The target is the HTH-type transcriptional repressor AllR from Enterobacterales.

Target sequence: MHFVSAPFFAVNIYRSLMLGLALAPPHATGRFYDPQYGRFRIQVMNMSEADIQHGSVKVKESSPTERAFEALEMLSRRPNFTVSDVMVELDLPKTSAHRLVNNLEAFGYLENGIESGKYQAGQRLLELALGVLSSSIYQSPVHSLLMELARKTDETCSLGIIKGADVIYVDSAKSKSPLTLYFERGHKAPLHCTSSGRIFLANMPDKLLEAYLLSGPWEQVTPNTIIDPDHLKREVIKTRETGYAINDSEFVVGVVGAAVPVFDNEQNVIACLSLSAPHVRKNLNDMVNLITLLQATSDKITRVMFGA

Starting minibinder: MDRRWEALFALLRIVIDALERRRRRRGDDRDRRRRFEEFLERFFRRPGPGWWPFIVFWLIDFLDDDRDRRRW

A model of the two together, with the target as the first chain:
Amino acid sequence: MHFVSAPFFAVNIYRSLMLGLALAPPHATGRFYDPQYGRFRIQVMNMSEADIQHGSVKVKESSPTERAFEALEMLSRRPNFTVSDVMVELDLPKTSAHRLVNNLEAFGYLENGIESGKYQAGQRLLELALGVLSSSIYQSPVHSLLMELARKTDETCSLGIIKGADVIYVDSAKSKSPLTLYFERGHKAPLHCTSSGRIFLANMPDKLLEAYLLSGPWEQVTPNTIIDPDHLKREVIKTRETGYAINDSEFVVGVVGAAVPVFDNEQNVIACLSLSAPHVRKNLNDMVNLITLLQATSDKITRVMFGA
Amino acid sequence: MDRRWEALFALLRIVIDALERRRRRRGDDRDRRRRFEEFLERFFRRPGPGWWPFIVFWLIDFLDDDRDRRRW
Repeated sequence: MHFVSAPFFAVNIYRSLMLGLALAPPHATGRFYDPQYGRFRIQVMNMSEADIQHGSVKVKESSPTERAFEALEMLSRRPNFTVSDVMVELDLPKTSAHRLVNNLEAFGYLENGIESGKYQAGQRLLELALGVLSSSIYQSPVHSLLMELARKTDETCSLGIIKGADVIYVDSAKSKSPLTLYFERGHKAPLHCTSSGRIFLANMPDKLLEAYLLSGPWEQVTPNTIIDPDHLKREVIKTRETGYAINDSEFVVGVVGAAVPVFDNEQNVIACLSLSAPHVRKNLNDMVNLITLLQATSDKITRVMFGA
Repeated sequence: MDRRWEALFALLRIVIDALERRRRRRGDDRDRRRRFEEFLERFFRRPGPGWWPFIVFWLIDFLDDDRDRRRW
């Protein structure tokens, strides 16, 4: 397993330590998890010759719809194609192949690549494929563990990463209870006032922590928000000692939170597992009593990601 | 389940290859492209369904940067 913890601990103050593979602006990721952006769908199927029936018994000619999908499916086998490739593979006259490709390009499913006349996946097709990939998160064994935790606690749980000076929630599971607090995938939260943020602050190198503390004081999001750097530092030190973080209304009034780190196989923190509950259902002691369950779930997440 | 995940990783590779080709047309951000390629090599050497939320997050994050420069 490759070491990924350094990219996940980047903060804006240390630009060379921003999230590893991208220097993307912090605000951009939340929009893709918005239901508006996730409504495109493709089914990616195993496309054996048996699944694509070539009629030896002529029932009917290929419809324009069938030909459109057949043309797009050529991209599953090659990065680009020409109109001539369409003519040969779909057995179409030149004018028909040109019309088909032009229509698919006009709809945004194909586009010209660097070389004119070589067509590749267009913007709309890529958005549809990404929607399919995103919807498959619900089938992930990590998501199944979040659902199990949400059922056992009857509260919303989330998996977050650090990006810049924010926590970004990459997956969540909600309970069936009323008054459920749900953070959608891509939702951002500040480091200073969340239990997840406290976990990341507690597990970052001292140099990065001190740089973050110098960026204070921070926004007061609720009356309970810790905005004083010396106060936040004391809470971060406590979190280092206990290995978990508790949040009492610091981010959302009337909401208590608990968080534990998720480790890779080398004991680096790669994510944070958190639980959020309204205070009317769970007080701080209730949340502390759930820490062992959170830690057990975190260990299962590590095993699913890095084990066997 | 293994067959379903095999199909999803195949789709992921197709999307990644298409995105890589679009970035090469621009030519401007070699460091980001290199880091993206290194990230993909790490995931494809040890991919499993447990990594899926992180993989999807990184793709969306990469596409947001692409969208900021032009409509993708």

Every structure and every effect on binding described here is a computed prediction, presumably a sensible guess but never a measurement.

The first mutant puts serine in place of the binder's Ala7 and aspartate in place of Leu12, and is predicted to impair binding. Both sit in helix 1, where Ala7 makes no lasting contact but Leu12 rests against the target's Leu133. The mutant cannot be placed reliably on the target. A charge beside that hydrophobic leucine is the likelier culprit, though the serine may contribute.

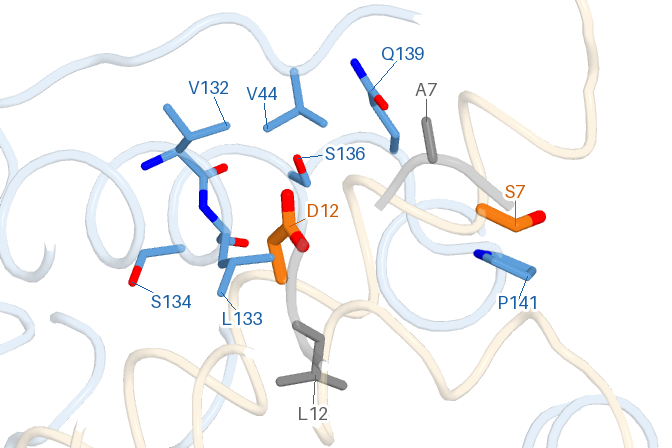
Aspartate in place of Leu12 and serine in place of Ala7, overlaid on the earlier pose, with old side chains gray, new ones orange and target residues, including Val132, Leu133 and Ser136, blue. Throughout, dashed lines are the polar contacts of just the one model drawn; the text follows the consensus of the predictions, so the two can differ.

With leucine in place of Arg35 and methionine in place of Pro49, computed binding goes down. Arg35, in helix 2, has no regular partner. Pro49, in helix 3, lies against the target's Pro141, and its backbone hydrogen bonds to the target's Ser140. No dependable complex emerges for the mutant, perhaps because proline's rigid ring helps hold that backbone in position.

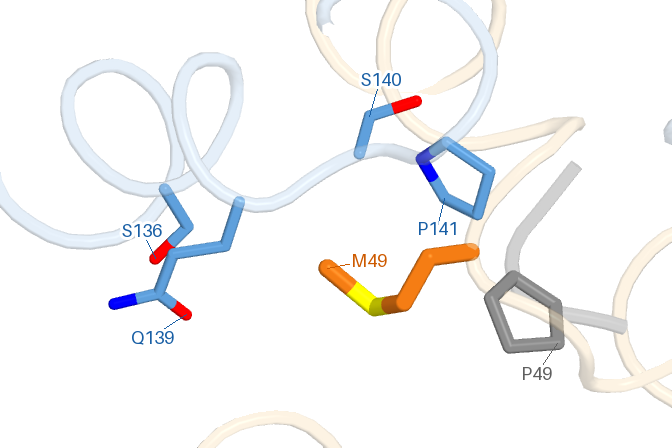
Methionine in place of Pro49, near the target's Gln139, Ser140 and Pro141.

Lysine in place of Phe39 and tyrosine in place of Arg42 leave predicted binding about the same. These helix 2 residues do little at the starting interface: Phe39 has no stable contact, and Arg42 only grazes the target's Phe3. The mutant's own placement is uncertain, and the starting design remains the best so far.

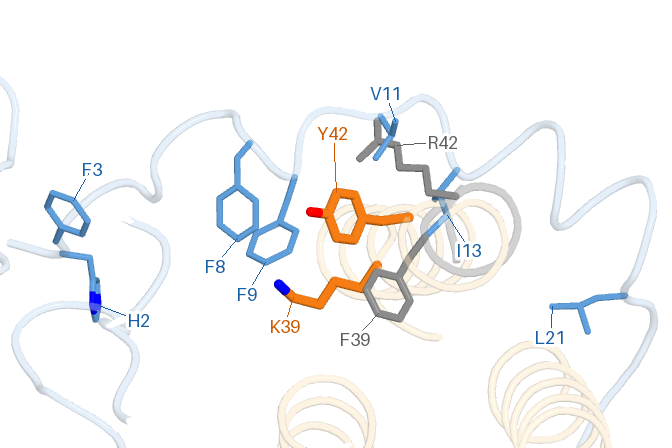
Tyrosine in place of Arg42 and lysine in place of Phe39, with the target's Phe3, Phe8 and Phe9.

Methionine in place of Leu12, together with leucine in place of Asp64, is predicted to diminish binding. Leu12 touches the target's Leu133, while Asp64 in helix 3 has no consistent partner. Methionine keeps position 12 hydrophobic but may be too long for the space. That is only a guess, since the mutant's contacts cannot be read reliably.

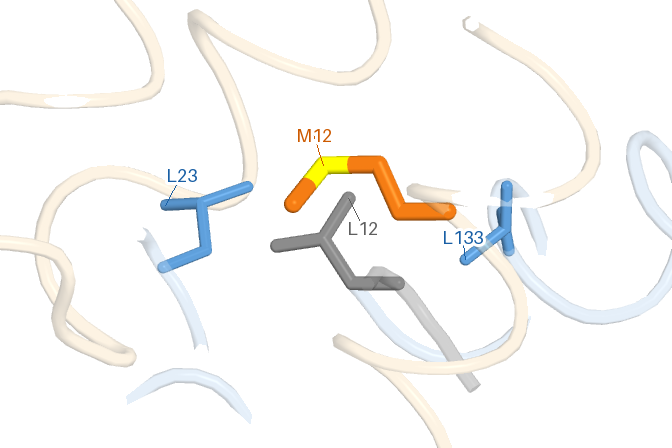
Methionine in place of Leu12, with the target's Leu23 and Leu133.

Glutamine in place of Arg25 and tyrosine in place of Leu63 are predicted to boost binding greatly. In helix 1, Arg25 forms a salt bridge with the target's Glu111, hydrogen bonds to its Asn112 backbone and touches its Ile114. As the binder shifts, the shorter, neutral glutamine settles against the target's Gly113 and Ile114 and hydrogen bonds to its Gln120.

In helix 3, tyrosine keeps leucine's contact with the target's Leu130, adds packing against its Glu127 and hydrogen bonds to its Gln123 and Glu127. A ring tipped with a hydroxyl seems well suited to this border between hydrophobic and polar surface. The credit cannot be divided between the substitutions, and both enter the best design so far.

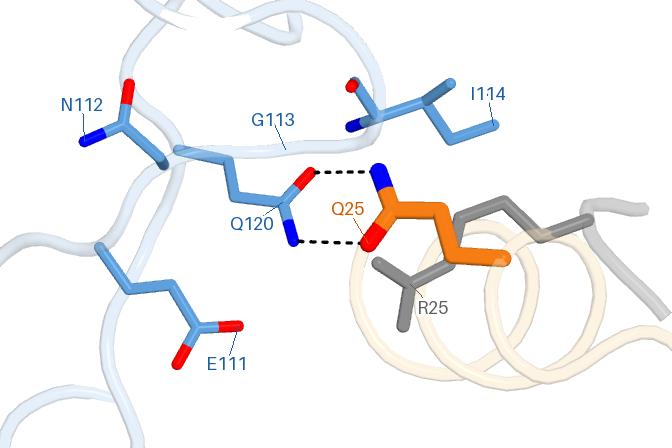
Glutamine in place of Arg25, among the target's Glu111, Gly113, Ile114 and Gln120.

A mutant with aspartate in place of Arg21, tyrosine in place of Phe57 and leucine in place of Trp58 is predicted to impair binding. Arg21 in helix 1 leans on the target's Pro79, which the short aspartate scarcely reaches. In helix 3, tyrosine meets the same target residues as phenylalanine, Ile161, Ile168 and Val170, but brings a hydroxyl to this hydrophobic patch. The binder moves, position 58 trades the target's Phe9 for its Tyr14, and binder Phe39 picks up target Met18. Lost packing at position 21 or the added polarity at 57 could explain the decline.

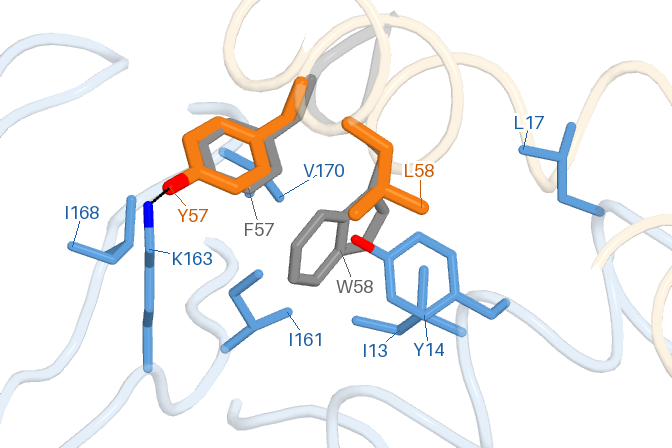
Tyrosine in place of Phe57 and leucine in place of Trp58, with the target's Tyr14, Ile161, Ile168 and Val170.

Computed binding goes down sharply with isoleucine in place of Arg21, valine in place of Pro53 and methionine in place of Tyr63. Before the change, Arg21 touches the target's Pro79, and Pro53 in helix 3 nestles among the target's Ile137, Ser140, Val142 and Asp171. Afterward, no trustworthy arrangement is found. Valine may fit proline's niche poorly, and methionine cannot reproduce tyrosine's hydrogen bonds to the target's Gln123 and Glu127, but any of the three could be responsible.

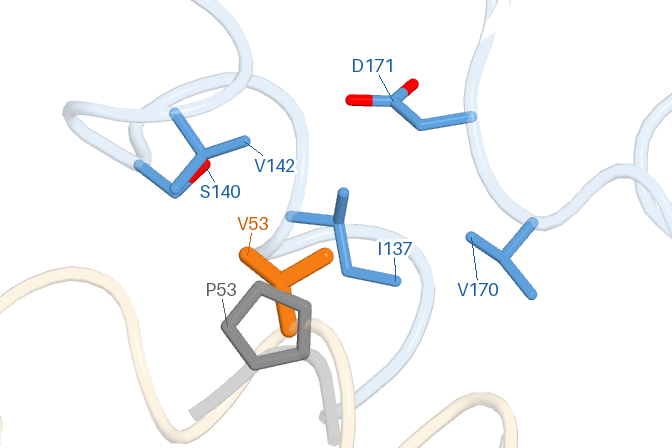
Valine in place of Pro53, among the target's Ile137, Ser140, Val142 and Asp171.

Histidine in place of Asp17 and glutamine in place of Arg21, both in helix 1, are predicted to improve binding. Where Asp17 has no lasting contact, histidine hydrogen bonds to the target's backbone at Leu75 and Arg78 and lies along its Arg77, Arg78 and Pro79. Glutamine retains the target's Pro79, reaches its Gln120 and hydrogen bonds to its Asn80. Neutral hydrogen-bonding side chains appear to suit this helix end and loop.

The binder also resettles. Its Leu11 gains the target's Ala129 and its Arg13 gains the target's Ser76, while target Leu133 loses packing from binder Leu12 and Val15 and a backbone hydrogen bond from binder Trp52. Both substitutions are carried forward.

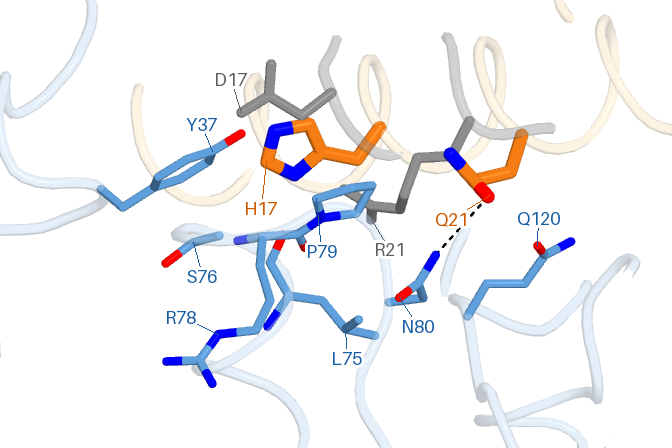
Histidine in place of Asp17 and glutamine in place of Arg21, beside the target's Leu75, Arg78, Pro79 and Asn80.

Placing tyrosine at both Arg45 and Asp61 is predicted to diminish binding. Position 45, in a binder loop, has no regular partner either way. Asp61 in helix 3 forms a salt bridge with the target's Lys163, whereas tyrosine merely rests against that lysine in a shifted complex. Losing the charge pair is the most plausible cause.

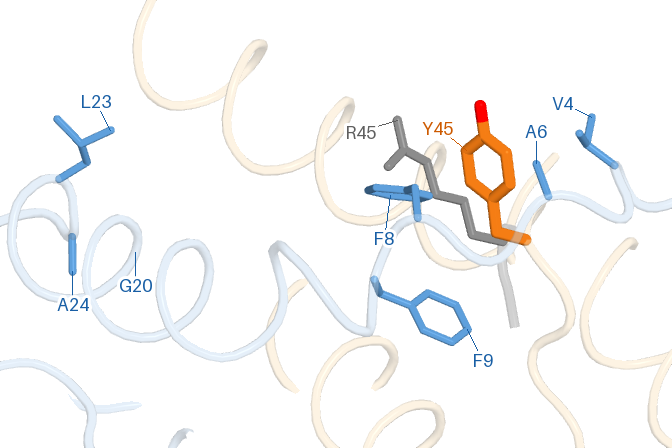
Tyrosine in place of Arg45, with the target's Phe8, Phe9 and Leu23.

Lysine in place of Leu19 and methionine in place of Pro47 are predicted to impair binding severely. Neither original residue consistently touches the target, and the mutant has no reliable placement, so contacts do not explain the result. Leu19 in helix 1 and Pro47 in the loop before helix 3 may instead support the binder's own shape.

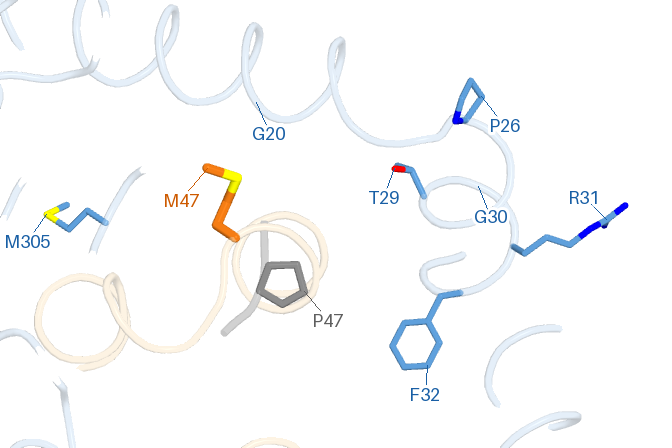
Methionine in place of Pro47, with the target's Pro26, Phe32 and Met305.

With alanine in place of Leu12 and histidine in place of Trp51, computed binding goes up. Leu12 by now only brushes the target's Leu133, yet the smaller alanine sits against it once the binder shifts. A small side chain may let helix 1 approach more closely, which would also fit the earlier aspartate and methionine mutants. In helix 3, histidine keeps tryptophan's packing against the target's Met305 but gives up the hydrogen bond to that residue's backbone and the contact with target Phe306. Binder His17 also gains target Ser76. The pair joins the best design so far, although their separate effects are unknown.

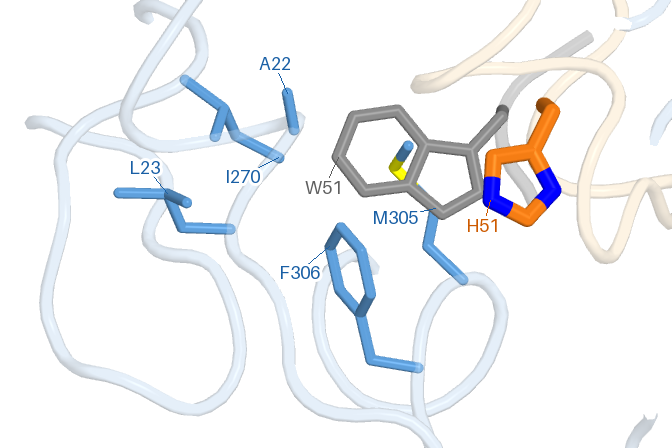
Histidine in place of Trp51, near the target's Ile270, Met305 and Phe306.

Methionine in place of Arg22 and alanine in place of Gln25 are predicted to diminish binding greatly. Arg22 hydrogen bonds to the target's Gln123 and lies against its Leu126, while Gln25 hydrogen bonds to the target's Gln120 and touches its Ile114. The mutant finds no convincing position. Neither new side chain can supply those hydrogen bonds, which suggests that this end of helix 1 needs polar anchors.

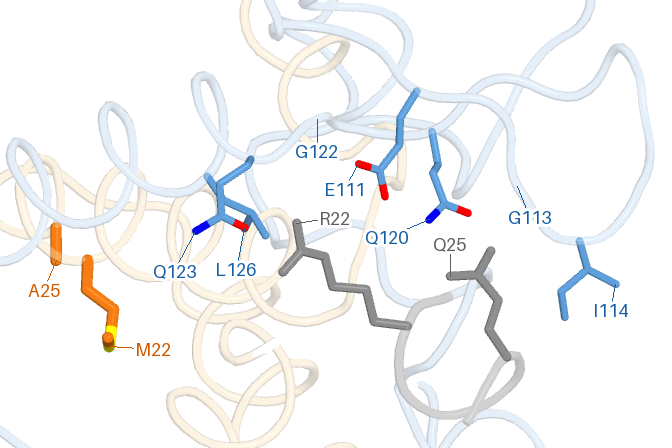
Methionine in place of Arg22 and alanine in place of Gln25, overlaid on the earlier pose, with the target's Ile114, Gln120, Gln123 and Leu126.

Computed binding is essentially unchanged by tyrosine in place of Trp5, isoleucine in place of Leu11 and phenylalanine in place of Arg42. In helix 1, isoleucine covers the target's Ala129, Val132 and Leu133 just as leucine does, but tyrosine loses tryptophan's hold on the target's Gln139 and Ser140. Position 42 stays unengaged. As the binder shifts, its Arg4 leaves target Gln139 and its Trp58 leaves target Lys163, while its His51 gains target Phe306 and a hydrogen bond to the target's Met305 backbone. Gains and losses may cancel, and these substitutions are not kept.

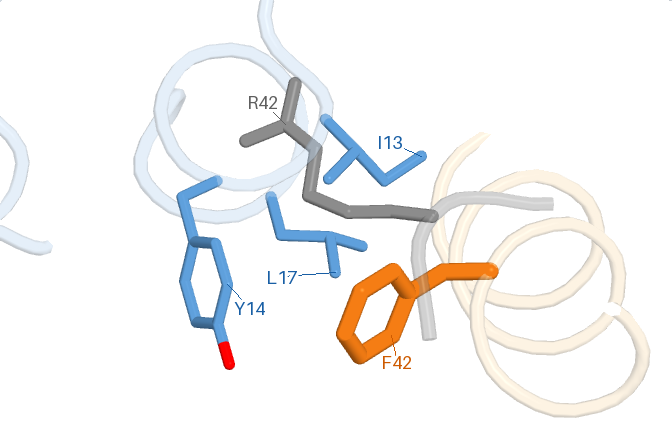
Phenylalanine in place of Arg42, with the old binder overlaid on the new pose and the target's Ile13, Tyr14 and Leu17 drawn.

Tryptophan in place of Gln25 and asparagine in place of Leu40 are predicted to impair binding. In the shifted complex, tryptophan finds no steady partner, forfeiting glutamine's contacts with the target's Ile114 and Gln120. Asparagine in helix 2 loses only a glancing touch on the target's Phe40. Position 25 is therefore the likelier cause, with bulk apparently a poor replacement for a well-placed amide.

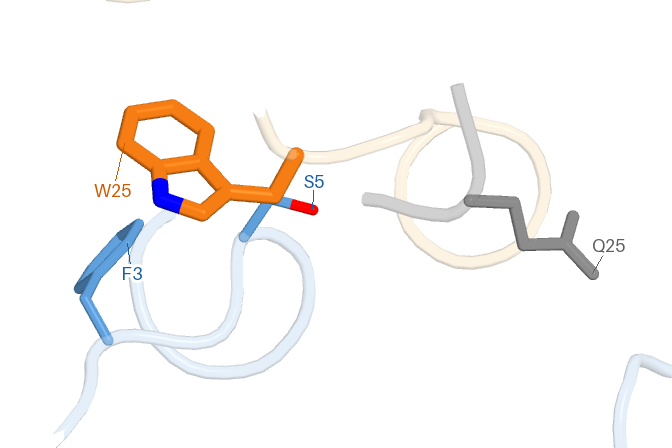
Tryptophan in place of Gln25, with the old binder overlaid on the new pose and the target's Phe3 and Ser5 drawn.

Aspartate in place of Arg32, leucine in place of Trp52 and arginine in place of Ile60 are together predicted to boost binding. Position 32 in helix 2 has no stable contact before or after. In helix 3, Trp52 touches the target's Leu133 and hydrogen bonds to its Ser136, whereas leucine simply rests on that serine. Ile60 hardly reaches the target's Leu130 and Ser134, but arginine lies along that leucine and forms a salt bridge with the target's Glu127. Its long stem and charged tip offer an appealing explanation, though it is not tested alone.

With the accompanying shift, binder Leu8, Phe43 and Asp61 gain packing against target Leu133, Met305 and Lys163, respectively, while binder Arg22 and Tyr63 lose their hydrogen bonds to target Gln123. All three substitutions are kept.

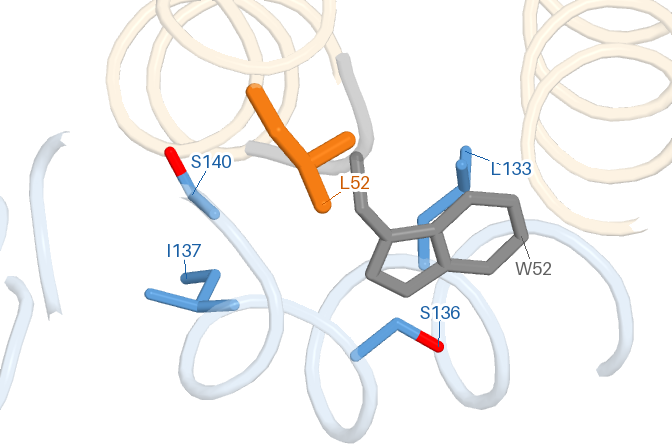
Leucine in place of Trp52, beside the target's Leu133, Ser136, Ile137 and Ser140.

This mutant is the best design overall, with a confidently modelled interface and far better predicted binding than the start. Its new residues are Ala12, His17, Gln21, Gln25, Asp32, His51, Leu52, Arg60 and Tyr63.

Final sequence: MDRRWEALFALARIVIHALEQRRRQRGDDRDDRRRFEEFLERFFRRPGPGHLPFIVFWLRDFYDDDRDRRRW

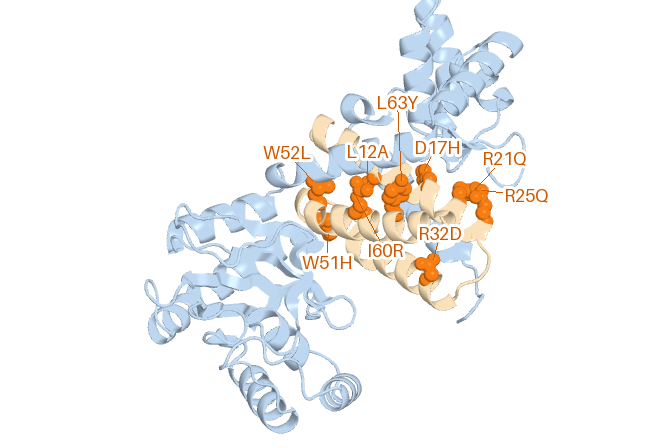
The whole final complex, with the target pale blue, the binder pale orange and side chains that differ from the start as orange spheres.

The predictions favor a binder whose helices 1 and 3 present a hydrophobic centre with a polar rim. In helix 1, Leu8, Leu11, Ile14, Val15 and Ala18 cover the target helix running from Leu125 to Ser136, with a small residue apparently preferred at binder position 12. In helix 3, Pro49 and Pro53 fit around the target's Ser140, while Phe54 and Phe57 cover the hydrophobic strands around its Ile161.

At the rim, the predictions favor neutral polar side chains, with His17 and Gln21 by the target's Pro79 loop and Gln25 at its Gln120. They also favor partners for the target's charges: binder Arg22 for Glu111, binder Asp61 for Lys163, and binder Arg60 and Tyr63 for Glu127, both of which also cover the target's Leu130.

Because the substitutions come in groups, the warnings are tentative. The predictions argue against a charged or long residue at binder position 12, aspartate or isoleucine at 21, nonpolar residues at 22 and 25, and loss of the acid at 61 or the hydroxyl at 63. They also favor keeping the binder's Pro49 and Pro53, and even Leu19 and Pro47, which make no lasting contact with the target.